# Designing a minibinder for ClpS, variant by variant

The surface this binder covers has two neighbouring parts: a largely hydrophobic patch across two helices, and a pocket edged by a polar loop. Both belong to ClpS, the ATP-dependent Clp protease adapter protein from the Rhizobium/Agrobacterium group. All structures and outcomes here are computed predictions, with no binding measured.

Target sequence: MSEDTTLKPKTKTKTKLERPKLYKVLLVNDDYTPREFVTMVLKAVFRMSEETGYRVMLTAHRMGLAVVVVCTKDIAETKAKEAVDLAKEAGFPLMFITEPEE

Starting binder, 66 residues: MKTKEEIVKEQLEKFADFVEELYLKKKSGELSELEVLREFAKAIKGLMEEVKKVSTKEFYKYFVMF

The binder's second helix lies across the patch, which includes target Phe37, Met40 and Leu86, while its C-terminal loop reaches the pocket. Each variant is made from and compared with the working design, meaning the best so far.

## 1. p.Glu33Val and p.Met65Tyr

What happens with p.Glu33Val in the binder's second helix and p.Met65Tyr in its terminal loop? The pair underperforms in silico. Binder Glu33 originally rests against target Ala44, and Met65 against target Asp31, Tyr32 and Pro34. The variant cannot be placed reliably, so neither replacement can be singled out.

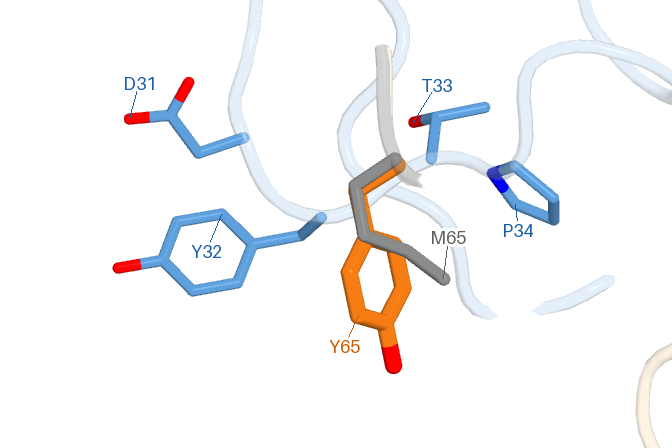
Binder p.Met65Tyr is shown with the old side chain gray, the new one orange, and target Asp31, Tyr32, Thr33 and Pro34 blue. Dashes in these pictures mark polar contacts in a single prediction; the description keeps to bonds found in a majority of the models.

## 2. p.Phe63Leu

How does the binder's loop take p.Phe63Leu, which trades a ring for a branched chain? The replacement is predicted to be severely damaging, leaving no dependable pose. Binder Phe63 has no steady contact with the target, so contacts do not explain the loss.

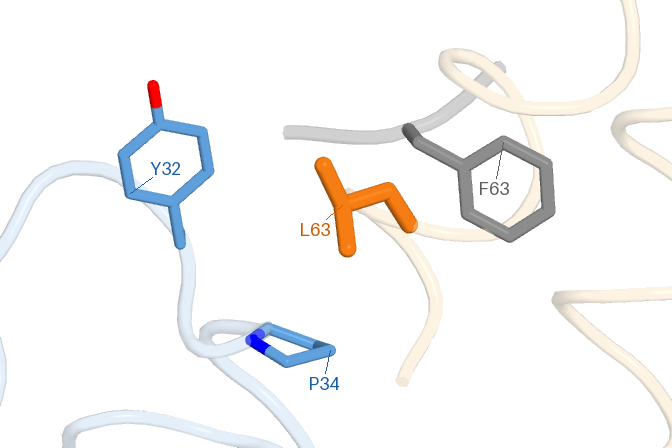
Binder p.Phe63Leu appears with target Tyr32 and Pro34.

## 3. p.Phe66Gln

What does p.Phe66Gln do at the binder's C-terminus? It underperforms badly in silico, with no reliable placement. Binder Phe66 sits in the pocket among target Leu27, Val38, Met57, Ala60 and Leu94, while its backbone hydrogen-bonds to target Thr33 and His61. A polar amide probably makes a poor substitute for a ring in these hydrophobic surroundings.

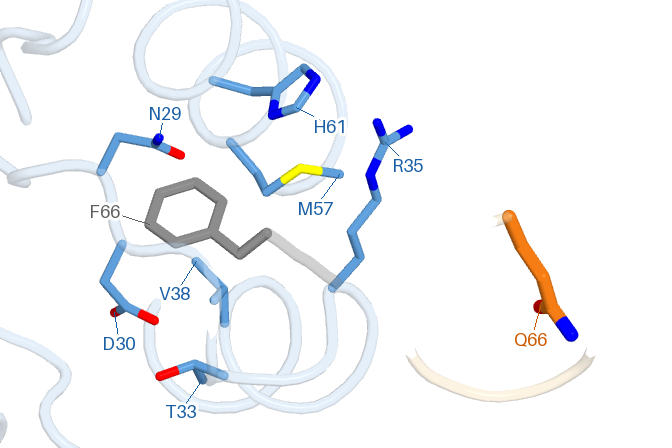
Binder p.Phe66Gln is laid onto the earlier pose near target Thr33, Val38, Met57 and His61.

## 4. p.Met65Leu and p.Phe66Asn

How do the neighbouring binder replacements p.Met65Leu and p.Phe66Asn fare? Together they are predicted to be highly damaging, and the pose becomes uncertain. Leucine remains hydrophobic where methionine meets target Tyr32 and Pro34, whereas asparagine is small and polar for the pocket. Losing the ring is the likelier cause, though both may contribute.

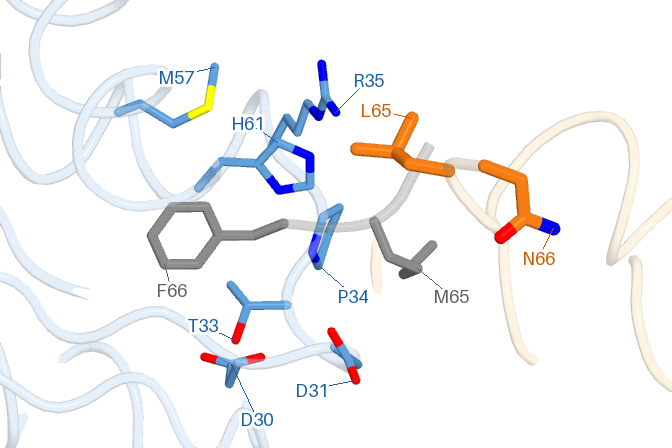
Binder p.Met65Leu and p.Phe66Asn are overlaid on the earlier pose beside target Asp31, Pro34, Met57 and His61.

## 5. p.Glu33Tyr and p.Leu37Met

What follows from p.Glu33Tyr and p.Leu37Met, a turn apart on the binder's second helix? This variant underperforms in silico and has no trustworthy pose. Binder Leu37 normally nestles among target Phe37, Met40, Val41, Ala44 and Leu86. Flexible methionine may fit there less well, or tyrosine may be awkward beside target Ala44.

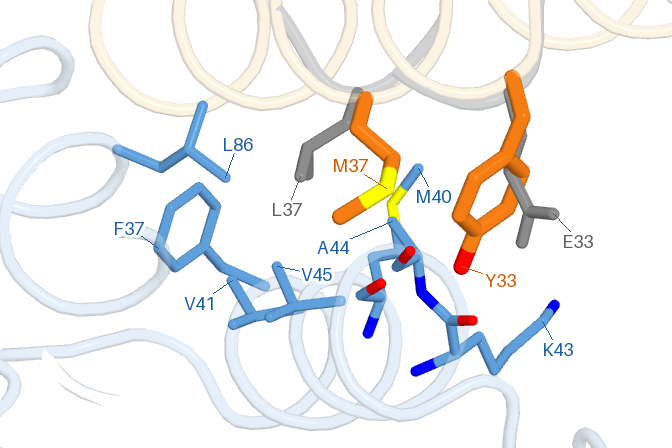
Binder p.Glu33Tyr and p.Leu37Met are laid onto the earlier pose with target Phe37, Met40, Ala44 and Leu86.

## 6. p.Ala41Gly and p.Phe66Lys

What if the binder takes p.Ala41Gly in its second helix and p.Phe66Lys at its end? The combination is predicted to be very damaging, and its placement is unresolved. Glycine removes the methyl group that touches target Phe37, and lysine offers a charge to a largely hydrophobic pocket. Either could be costly.

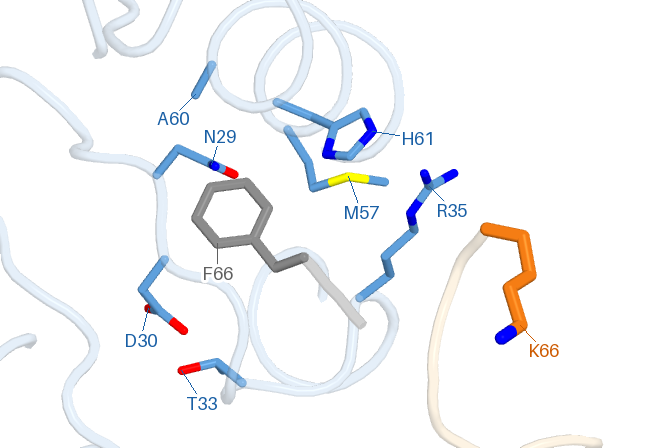
Binder p.Phe66Lys is superimposed on the earlier pose near target Asp30, Met57, Ala60 and His61.

## 7. p.Phe66Arg

Can p.Phe66Arg, with its flat, charged tip, serve at the binder's terminus? It underperforms by a wide margin in silico and yields no credible pose. As with glutamine, the likely difficulty is that a polar group cannot reproduce the ring's packing against target Val38, Met57 and Leu94. The starting sequence remains the working design.

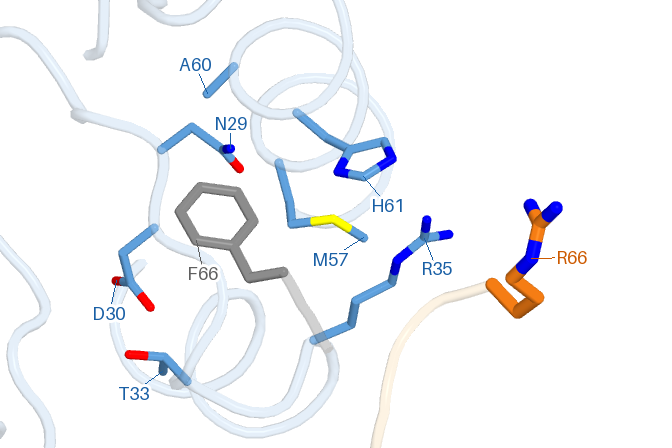
Binder p.Phe66Arg is overlaid on the earlier pose beside target Asp30, Arg35, Met57 and His61.

## 8. p.Lys61Glu and p.Met65Trp

What comes of p.Lys61Glu in the binder's third helix with p.Met65Trp in its loop? The pair greatly outperforms the starting sequence in silico and becomes the working design. Binder Trp65 lies against target Tyr32, Thr33 and Pro34, exchanging methionine's contact with target Asp31 for Thr33 and keeping the backbone hydrogen bond to target Arg35. Binder position 61 has no steady target contact with either charge.

Elsewhere, binder Tyr23 gains a hydrogen bond to target Glu36 and contact with target Met40, and binder Glu33 reaches target Lys43. Binder Ala41 and Met48 lose touch with target Phe37 and Pro34, respectively. The broad indole plausibly suits the pocket's rim, but the charge reversal could also help indirectly.

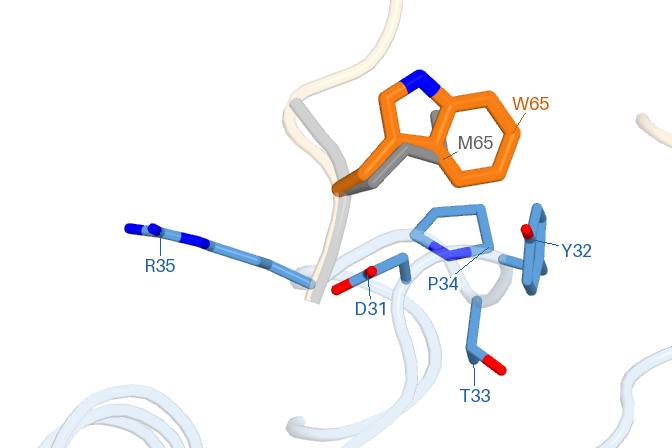
Binder p.Met65Trp is shown with target Asp31, Tyr32, Thr33, Pro34 and Arg35.

## 9. p.Val64Ala

Does trimming a side chain in the binder's loop with p.Val64Ala matter? It is predicted to be tolerated, with essentially no change, and the working design keeps valine. Both residues touch target Arg35 and form a backbone-to-backbone hydrogen bond with it, which suggests that valine's extra bulk adds little.

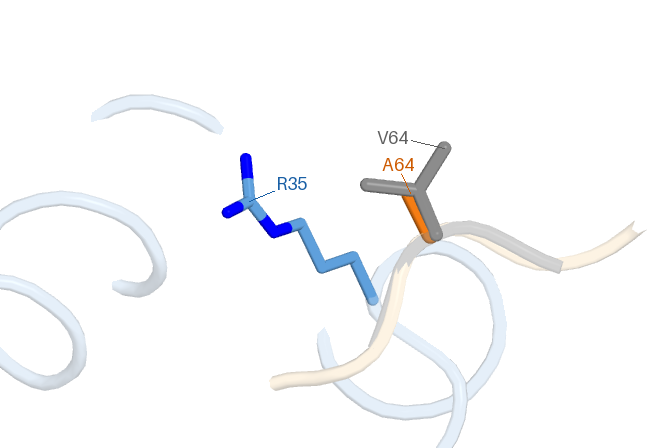
Binder p.Val64Ala appears beside target Arg35.

## 10. p.Ala41Gly and p.Phe66Asn

How does the binder respond to p.Ala41Gly with p.Phe66Asn? It underperforms heavily in silico. Asparagine only grazes target His61, giving up the ring's pocket contacts and the backbone hydrogen bonds. Binder Ala41 rests on target Ala90 in the working design, whereas glycine merely brushes that area.

The pose shifts, bringing binder Ile44 to target Pro34 and binder Lys45 to target Gly91 and Phe92, while binder Tyr23 and Glu33 lose their packing on target Met40 and Lys43. The new contacts apparently cannot make up for those lost.

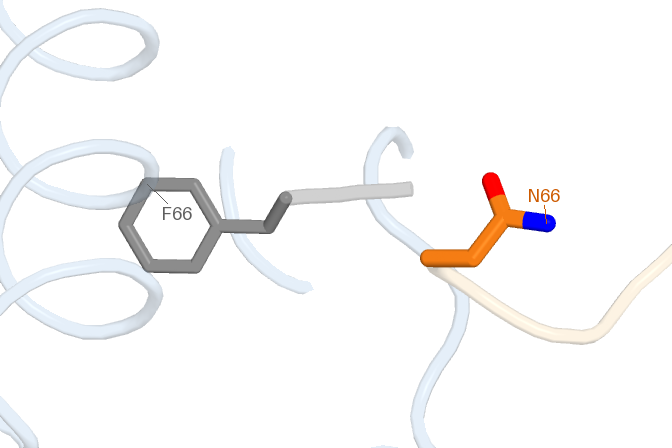
Binder p.Phe66Asn is shown with the old binder laid onto the new pose and no target residue close enough to draw.

## 11. p.Trp65Leu and p.Phe66Asn

What about ending the binder with p.Trp65Leu and p.Phe66Asn? This is predicted to be severely damaging, and no reliable complex emerges. One aromatic side chain is removed from the rim at target Tyr32 and Pro34, and another from the pocket, so packing probably suffers in both places.

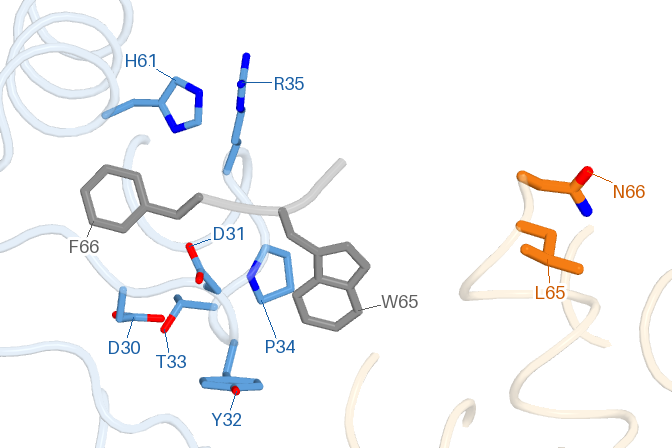
Binder p.Trp65Leu and p.Phe66Asn are laid onto the earlier pose near target Tyr32, Thr33, Pro34 and His61.

## 12. p.Ile44Val and p.Phe66His

Where do p.Ile44Val in the second helix and p.Phe66His at the terminus take the binder? The variant underperforms sharply in silico, with its pose left uncertain. Valine shortens the side chain that meets target Phe92. Histidine keeps a ring, but a smaller, more polar one that may suit the pocket poorly. The two effects cannot be separated.

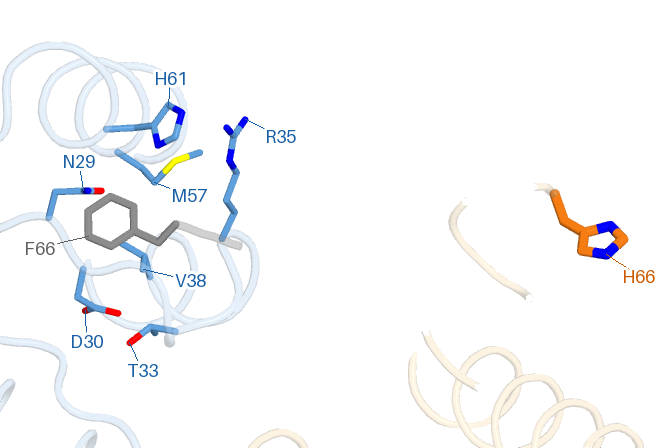
Binder p.Phe66His is superimposed on the earlier pose with target Thr33, Val38, Met57 and His61.

## 13. p.Glu33Asn and p.Leu37Ile

What is the effect of p.Glu33Asn and p.Leu37Ile on the binder's second helix? They are predicted to be highly damaging together. Binder Asn33 still touches target Ala44 but lacks glutamate's packing and salt bridge with target Lys43. Binder Ile37 keeps leucine's partners, target Phe37, Met40, Val41 and Leu86, while binder Tyr23 loses target Met40. The missing charge pair may matter, as may isoleucine's branching close to the helix backbone.

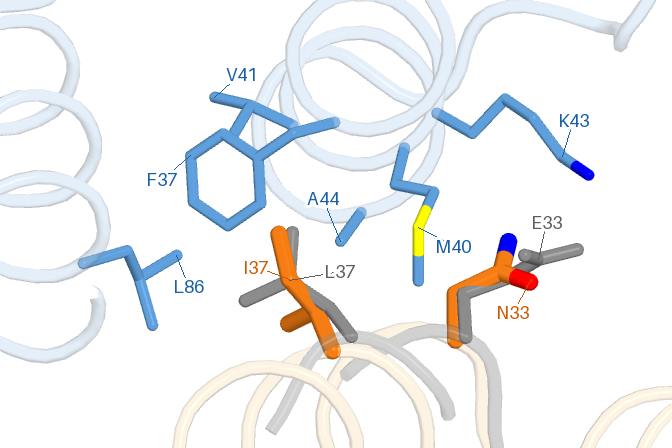
Binder p.Glu33Asn and p.Leu37Ile appear with target Phe37, Met40, Val41, Lys43, Ala44 and Leu86.

## 14. p.Ile44Leu

Does moving a side-chain branch, through p.Ile44Leu, change how the binder fares? The replacement is predicted to be advantageous and joins the working design. Isoleucine meets target Phe92, while leucine reaches both Phe92 and Pro34. Binder Ala41 moves from target Ala90 back to Phe37, and binder Met48 regains target Pro34, although binder Tyr23 and Phe63 lose target Met40 and Pro34, respectively. Leucine's shape probably seats the helix better on this hydrophobic surface.

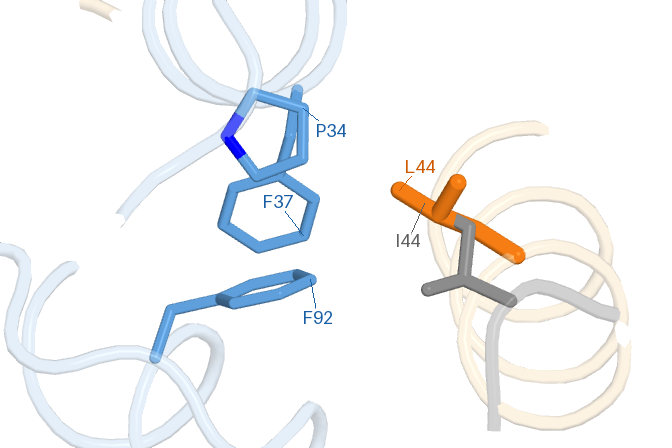
Binder p.Ile44Leu is shown among target Pro34, Phe37 and Phe92.

## 15. p.Ala41Gly and p.Phe66Asn

With binder Leu44 in place, how do p.Ala41Gly and p.Phe66Asn perform? They again underperform greatly in silico, now without a dependable pose. The revised helix apparently cannot offset losing both the methyl group against target Phe37 and the ring in the pocket.

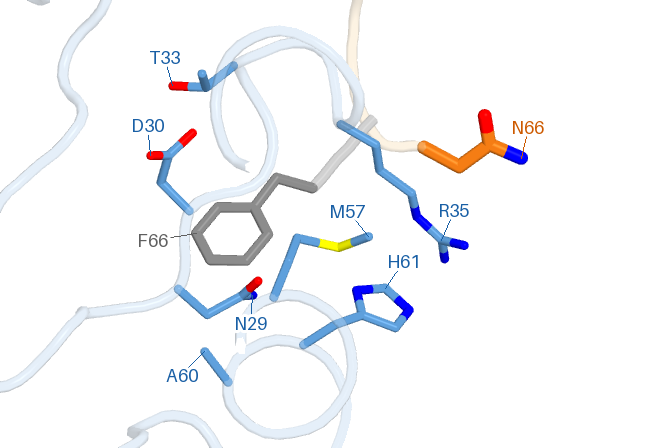
Binder p.Phe66Asn is overlaid on the earlier pose near target Asn29, Thr33, Met57 and His61.

## 16. p.Tyr62Leu and p.Phe66Asn

What if p.Tyr62Leu, in the binder's third helix, accompanies p.Phe66Asn? The pairing is predicted to be very damaging, and the binder cannot be placed with confidence. Binder Tyr62 has no steady target contact, so suspicion falls on the lost pocket ring. Still, p.Phe63Leu shows that a residue without such contacts can matter.

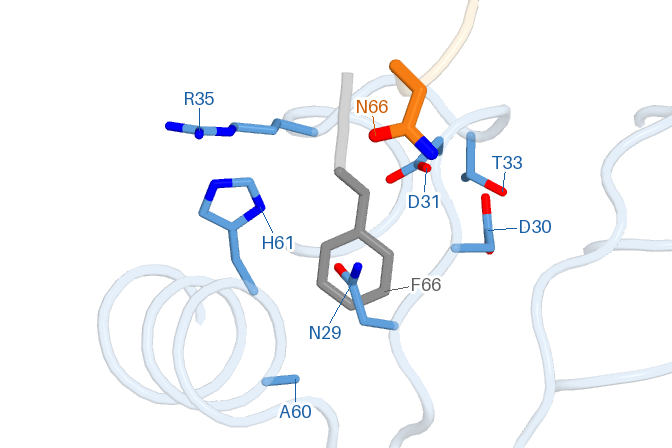
Binder p.Phe66Asn is laid onto the earlier pose beside target Asp30, Thr33, Ala60 and His61.

## 17. p.Ala41Gly

What does p.Ala41Gly do to the binder on its own? It underperforms by a large margin in silico, so alanine stays. Alanine presses against target Phe37, whereas glycine scarcely reaches target Phe37 or Ala90, and the salt bridge between binder Glu33 and target Lys43 disappears. Lost packing and a more flexible helix are plausible causes. Glycine may therefore share the blame in the earlier pairs that contain it.

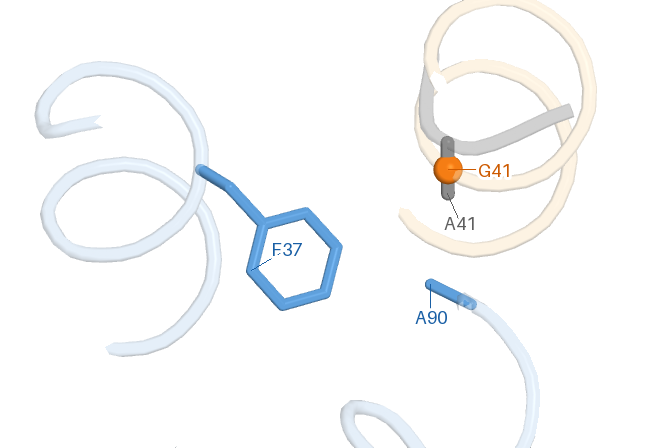
Binder p.Ala41Gly appears with target Phe37 and Ala90.

## What ClpS wants from a binder

The best design carries p.Ile44Leu, p.Lys61Glu and p.Met65Trp. It far outperforms the starting sequence in silico, and its interface is predicted with confidence.

Final sequence: MKTKEEIVKEQLEKFADFVEELYLKKKSGELSELEVLREFAKALKGLMEEVKKVSTKEFYEYFVWF

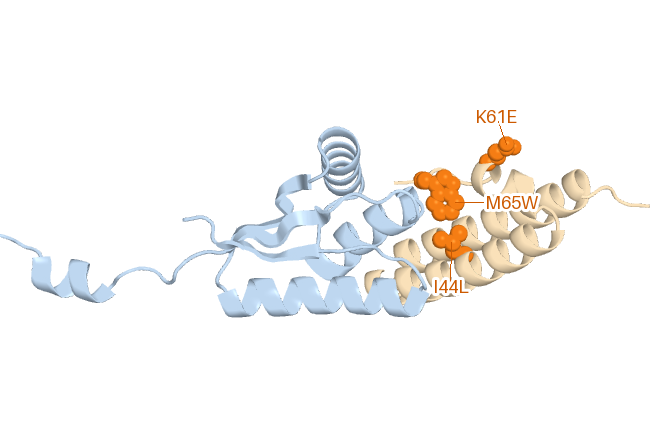
The whole final complex is shown with the target pale blue, the binder pale orange and the side chains that differ from the start as orange spheres.

The predictions favor a terminal phenylalanine at binder position 66, with its ring in the pocket and its backbone hydrogen-bonded to target Thr33 and His61. Beside it, they favor binder Trp65 on the rim at target Tyr32 and Pro34, although its benefit is seen only together with binder Glu61. Binder position 64 bonds to target Arg35 through its backbone and accepts valine or alanine.

Along the second helix, the favored face is hydrophobic and closely fitted: binder Leu37 and Phe40 on target Phe37 and Met40, binder Ala41 on target Phe37, and binder Leu44 and Met48 on target Pro34 and Phe92. Polar contacts border it, with binder Glu33, Arg38 and Tyr23 pairing with target Lys43, Glu89 and Glu36, respectively, though none is tested alone.

The predictions argue against polar or charged side chains at binder position 66, glycine at 41 and leucine at 63. They also favor keeping binder Glu33 and Leu37, since every paired replacement involving either underperforms.